Designing a minibinder against a DUF4258 protein

How does a binder grip a surface where nonpolar side chains lie beside acidic groups and exposed backbone? Covering the nonpolar parts is favorable, but polar groups that lose their water need new partners. This site on a DUF4258 domain-containing protein from Sorangium cellulosum poses that problem across a helix and nearby loops.

Target sequence: MAAVLAEPLAPPAAKALILDTLANGEVTFSNHALDEMSKEDPDITEEEVFAVLRGGIVEPAEFRSGSWRYRVRAMGVYVVIAFRSEIRVKVVTAWRVRR

The binder has 90 residues and faces the target with its helices 2 and 4.

Starting binder: SSELARELEEALESDPGAFEDSYLFLASFFRRGLEEAGSGDKAEEELRAGREVLKVLEKFAKKDPDWANAYAIFARRFERWREAVRRARQ

Predicted structure:
């Protein structure tokens, strides 16, 4: 029976669940995210996204398009994720910060 | 055993900002328990420690919704772990 998360999660809880998912779960990328990553110069790779998720700072959740979204930032990159379950994370988009 | 659960309780009481580290320790503990479910008497000892850990988490779950989410997650992982130990004994 699938578990239902009570969202929004506070940033420390979201961070912990992201890390748990990286180690024990599944991370997928939307087609939009892959497209946005390929438009950056240089391209943002999936490895870079994983590094941001692993080491980045999680911002407070925002509700968008029917789900809670969490922005994570590190190394001049922003990554937006949504939880699909207790063990599934979808990368919604990513981009480089100008500077 | 009871020492692990007591140490966890002390850590959670002394540093309310330790959610991330405590969560990750717990995720690793429950994952290893499941992976080592076939280790005979050692698996049974670890399962008992897991049950005690869940009792500590239940206490914090009553006062923190993020720990309530975590408790539910780890309770489900514990049940899978317990079943794996049971099957390994058959």
């Amino acid at each position: 029976m699938a578990a239902v998360l009570a969202e929004p999660l506070a940033p420390p809880a979201a961070k912990a669940l992201i890390l748990d998912t990286l180690a024990n779960g599944e991370v997928t990328f939307s087609n939009h995210a892959l497209d946005e990553m390929s438009k950056e110069d240089p391209d943002i790779t999936e490895e870079e996204v994983f590094a941001v998720l692993r080491g980045g700072i999680v911002e407070p959740a925002e509700f968008r398009s029917g789900s809670w979204r969490y922005r994570v930032r590190a190394m001049g990159v922003y990554v937006v994720i949504a939880f699909r379950s207790e063990i599934r994370v979808k990368v919604v988009t990513a981009w480089r910060v100008r500077r | 055993s009871s020492e692990l659960a007591r140490e966890l309780e002390e850590a959670l009481e002394s540093d309310p900002g330790a959610f991330e580290d405590s969560y990750l320790f717990l995720a690793s503990f429950f994952r290893r328990g499941l992976e080592e479910a076939g280790s005979g008497d050692k698996a049974e000892e670890e399962l008992r420690a897991g049950r005690e850990v869940l009792k500590v988490l239940e206490k914090f779950a009553k006062k923190d919704p993020d720990w309530a989410n975590a408790y539910a997650i780890f309770a489900r992982r514990f049940e899978r772990w317990r079943e794996a130990v049971r099957r390994a004994r058959q």

Every structure and every effect on binding here is a computer prediction, not a measurement. Mutations are always in the binder, and each variant is made from the running best and compared with it.

1. Q: What does P65E/N69Q/R76L, all in helix 4, do to the starting design? A: Predicted binding is improved, and this becomes the running best. Binder N69 hydrogen-bonds to the backbone of target A6, whereas the longer Q69 bonds to the backbone of P8 and A10 and lies against L9 and A13. Binder L76 keeps contact with target A3 but gives up a salt bridge to E86, and position 65 has no steady contact either way. The binder also shifts, bringing its I73 onto target L5 and costing its Y23 a hydrogen bond to target D20. No single mutation can take the credit.

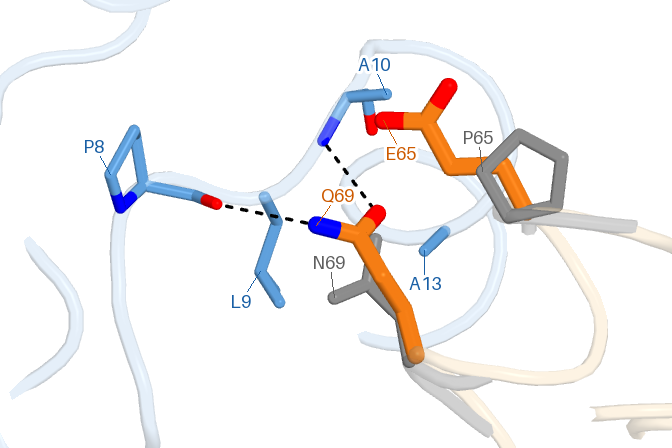
N69Q and P65E near target P8, L9, A10 and A13, with the old binder laid onto the new pose, old side chains gray, new ones orange and target residues blue. In every panel, a dashed line is a polar contact in that particular model; some don't hold up in repeat predictions, and the text doesn't count them.

2. Q: How does R80I, farther along helix 4, fare? A: It is predicted to bind much worse. Binder R80 forms a salt bridge with target E86, and the variant cannot be placed reliably. Isoleucine has no charge to offer that carboxylate, which probably explains the loss.

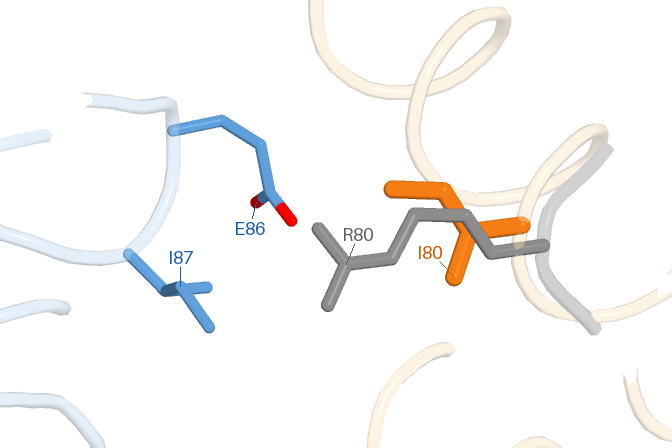
R80I beside target E86 and I87.

3. Q: One helical turn back, what follows from R77T? A: Predicted binding is greatly reduced. Binder R77 pairs with target D20 and hydrogen-bonds to the backbone of E86, linking a target helix to a loop. Threonine, short and neutral, seems unable to span them, and no dependable complex emerges.

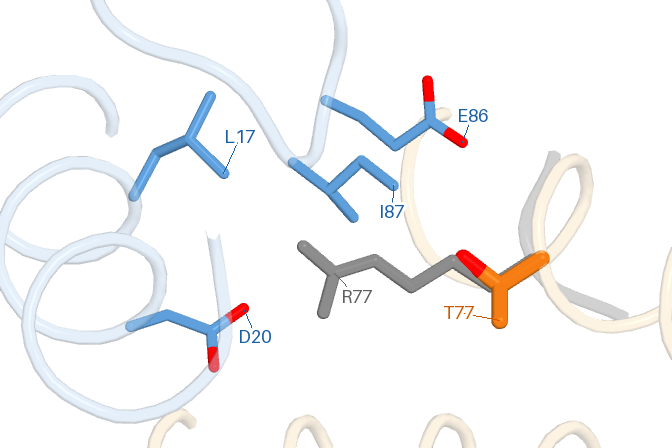
R77T laid onto the earlier pose, with target L17, D20, E86 and I87.

4. Q: Turning to helix 2, what about F19S? A: The variant is predicted to bind far more weakly. The ring of binder F19 covers target P12 and A13. With serine the binding arrangement is uncertain, plausibly because a small polar group cannot shield this nonpolar patch.

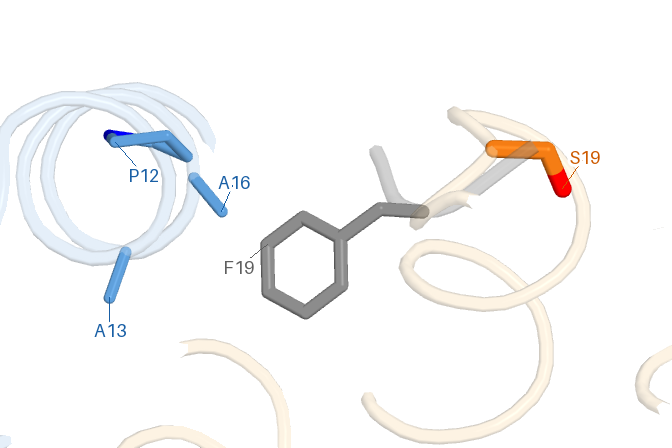
F19S superimposed on the earlier pose, near target P12, A13 and A16.

5. Q: What if position 77 turns hydrophobic, through R77L? A: Predicted binding falls sharply. Binder L77 still touches target E86, but the backbone hydrogen bond and the salt bridge to D20 are gone. Binder R31 also loses its hydrogen bond to target N24. New packing elsewhere, including binder Y23 on target L17, apparently cannot make up for these polar links.

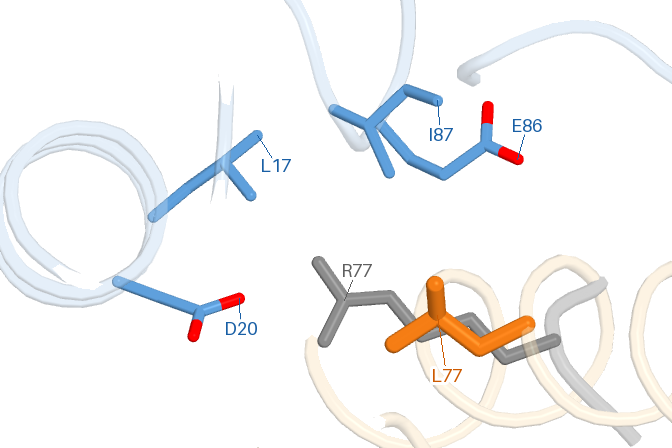
R77L among target L17, D20, E86 and I87.

6. Q: How does helix 2 respond to F19L/A27L/R31Y? A: This variant is predicted to bind much worse. In the running best, F19 covers target P12 and A13, A27 grazes target D20, and R31 hydrogen-bonds to target N24. The variant has no reliable placement, so lost coverage, crowding and a lost bond all remain possible causes.

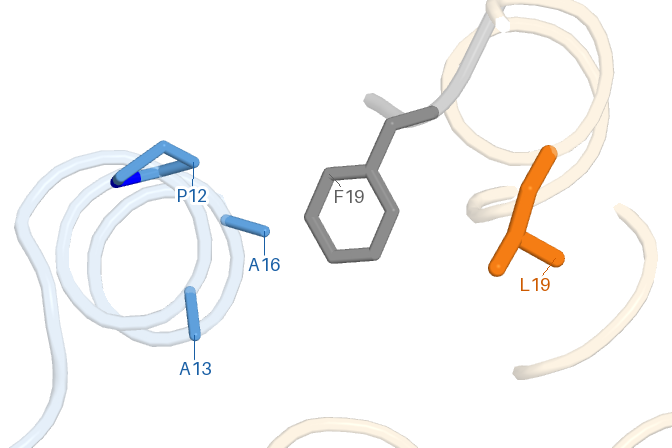
F19L overlaid on the earlier pose, with target P12, A13 and A16.

7. Q: What comes of R31Q/L76A/R77K, which trims side chains on both helices? A: A large drop in predicted binding. The original residues reach target N24, A3, and the D20 and E86 pair, respectively. Lysine preserves the charge at 77, but with three mutations and no trustworthy model of the complex, we cannot assign the blame.

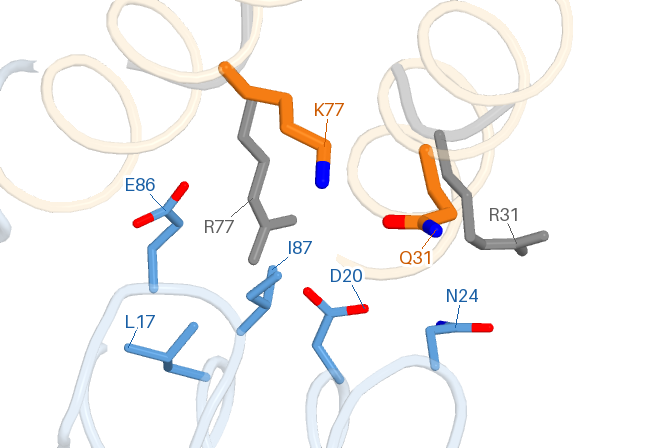
R77K and R31Q laid onto the earlier pose, near target D20, N24 and E86.

8. Q: And F19E/L76Y/R80F, which takes a ring from helix 2 and adds two to helix 4? A: Predicted binding is much reduced, and the binder's placement is unclear. A charge replaces the ring over target P12 and A13, a bulkier group replaces the leucine by target A3, and target E86 loses its arginine partner. Any of these might contribute.

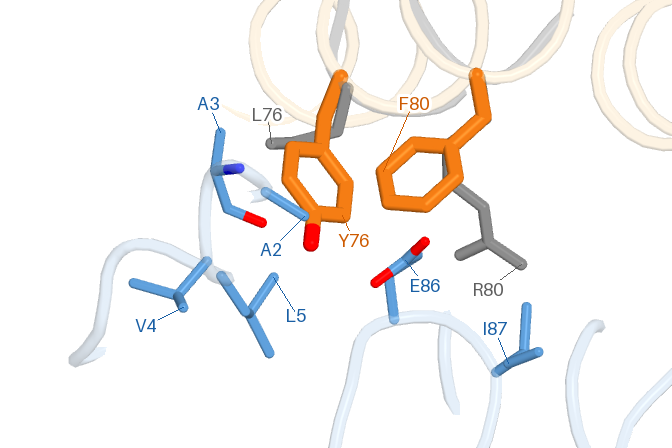
L76Y and R80F superimposed on the earlier pose, with target A3, V4, L5, E86 and I87.

9. Q: What happens when Q69V exchanges an amide for a branched hydrocarbon? A: The binder is predicted to bind far more weakly. Valine's side chain cannot reproduce glutamine's hydrogen bonds to the backbone of target P8 and A10. That is the likely cost, although the new contacts are too uncertain to read.

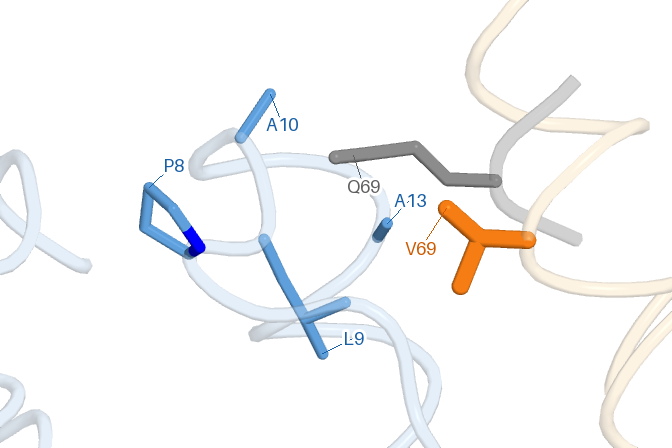
Q69V beside target P8, L9, A10 and A13.

10. Q: How does a long, neutral, polar side chain do at 77, in R77Q? A: It is predicted to bind much worse, with no settled geometry. Glutamine can donate hydrogen bonds but cannot replace the salt bridge to target D20. Together with threonine and leucine, it suggests that this position needs positive charge.

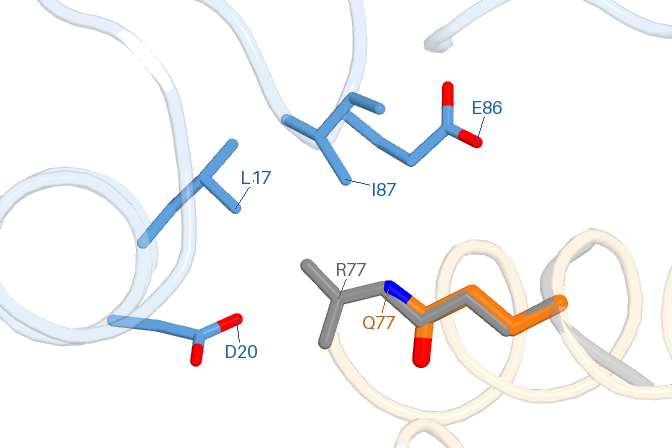
R77Q overlaid on the earlier pose, among target L17, D20, E86 and I87.

11. Q: What should we expect from Y23G/Q69I/R80E? A: Predicted binding is severely reduced. Glycine removes the ring resting on target A16, isoleucine removes the amide that bonds to the target's backbone, and glutamate reverses the charge facing target E86. No convincing complex is found, and these possible penalties cannot be separated.

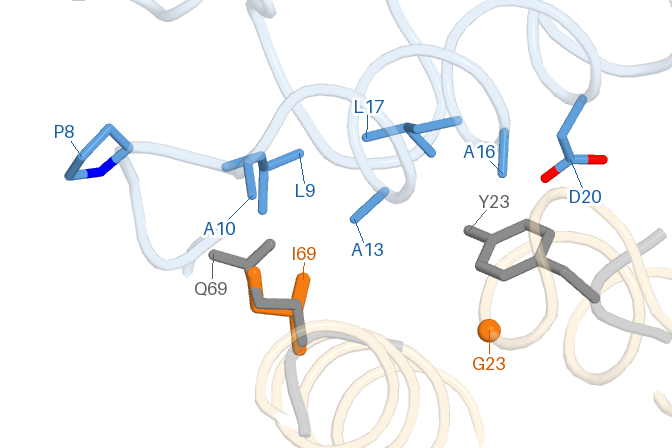
Q69I and Y23G laid onto the earlier pose, near target P8, A10, A16 and L17.

12. Q: Back on helix 2, what does E20L do? A: It is predicted to bind more tightly and becomes the running best. Binder E20 rests against target L19, while L20 reaches both A16 and L19. A nonpolar side chain probably suits this nonpolar stretch of the target helix better.

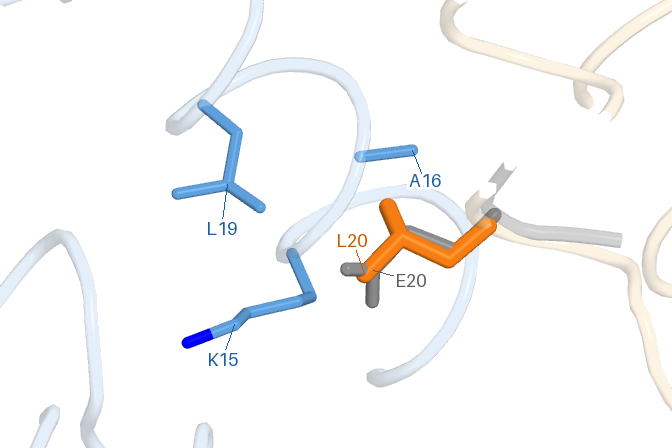
E20L with target K15, A16 and L19.

13. Q: What is the effect of removing one hydroxyl from helix 2, with Y23F? A: Predicted binding is improved, and the mutation is carried forward. Binder F23 keeps the contact with target A16 and adds L17, although binder R31 loses its hydrogen bond to target N24. The tyrosine has lacked its bond to target D20 since variant 1, so the hydroxyl may be an unpaired polar group that hinders packing.

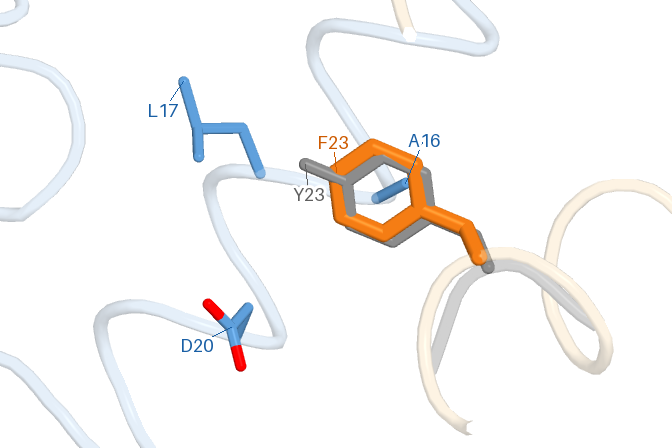
Y23F beside target A16, L17 and D20.

14. Q: How does D66F, a new ring early in helix 4, turn out? A: Predicted binding is essentially unchanged, so the running best keeps D66. The aspartate touches target P12, whereas F66 covers P12, A13 and A16. Binder F19, however, loses its hold on target P12 and A13, so one ring appears simply to take over the other's patch.

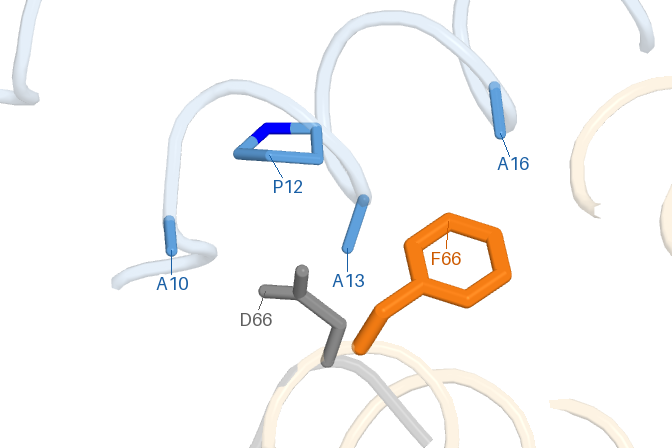
D66F near target A10, P12, A13 and A16.

15. Q: What about A27L/D66S/R77L, spread over both helices? A: The combination is predicted to bind far worse, and its position on the target is unresolved. It alters binder A27, which brushes target D20, and binder D66, which meets target P12. Losing the salt bridge from 77 to target D20 is a likely cause, given variant 5, though the other mutations may add to it.

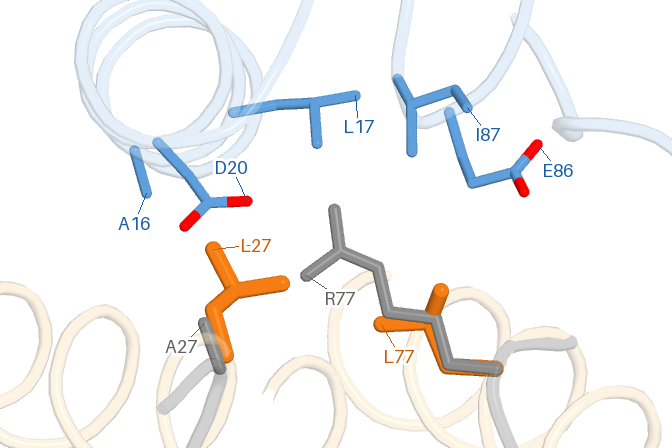
R77L and A27L with target A16, L17, D20 and E86.

16. Q: What results from D15N/L20E/R77K, which alters a loop, restores E20 and swaps one base for another? A: This variant is predicted to bind better and becomes the running best. Binder K77 keeps both the salt bridge to target D20 and the bond to the backbone of E86, so lysine alone is unlikely to explain variant 7. Binder L76 gains target L5 and E86, and binder R80 gains target I87. Meanwhile E20 gives up target A16, and position 15 has no steady contact before or after. Closer packing along helix 4 may explain the gain, but no mutation is isolated.

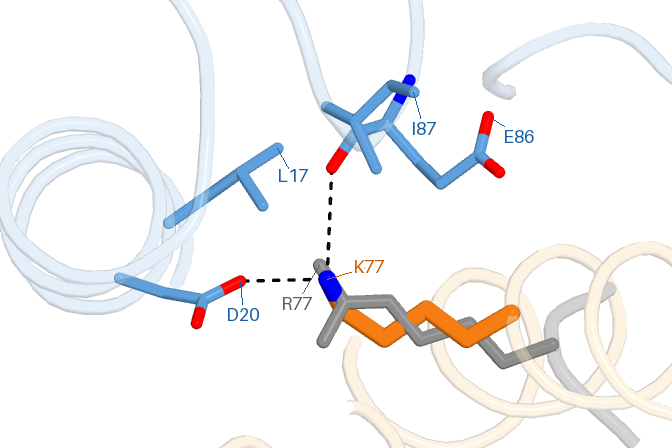
R77K among target L17, D20, E86 and I87.

17. Q: What does Q69E do, keeping the shape but turning amide into acid? A: Predicted binding is greatly reduced, with no reliable arrangement on the target. Glutamine can donate hydrogen bonds to the backbone at target P8 and A10, whereas a carboxylate can only accept them and is costly to bury. Shape alone seems insufficient here.

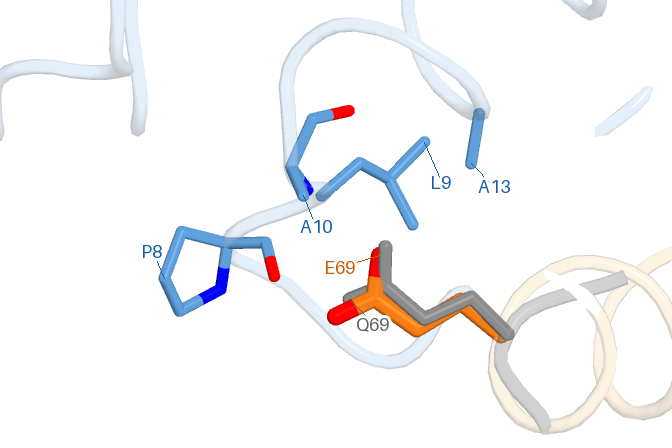
Q69E overlaid on the earlier pose, with target P8, L9, A10 and A13.

The best design overall is variant 16, which carries D15N/Y23F/P65E/N69Q/R76L/R77K relative to the start. It is predicted to bind far better than the starting design, through a confidently modelled interface.

Final binder: SSELARELEEALESNPGAFEDSFLFLASFFRRGLEEAGSGDKAEEELRAGREVLKVLEKFAKKDEDWAQAYAIFALKFERWREAVRRARQ

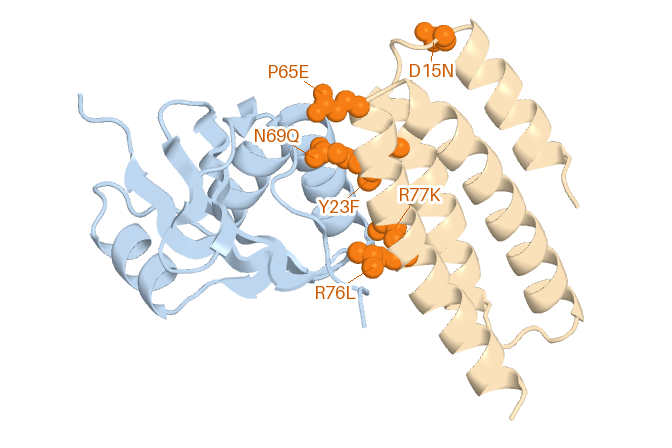
The final complex, with the target pale blue, the binder pale orange and side chains that differ from the start as orange spheres.

What, then, does this target want? On binder helix 4, the predictions favor glutamine at 69 for the backbone of target P8 and A10, lysine or arginine at 77 for target D20 and the E86 backbone, and arginine at 80 for the E86 carboxylate. Between these anchors, binder I73 and L76 cover nonpolar residues around target L5.

On helix 2, they favor phenylalanine at 19 over target P12 and A13, and at 23 over target A16 and L17. Leucine at 20 helps as a single mutation, though the best design does without it. They argue against neutralizing 77 or 80, replacing the amide at 69 with a hydrocarbon or an acid, and making 19 small and polar. A second ring aimed at an already covered patch brings no predicted gain.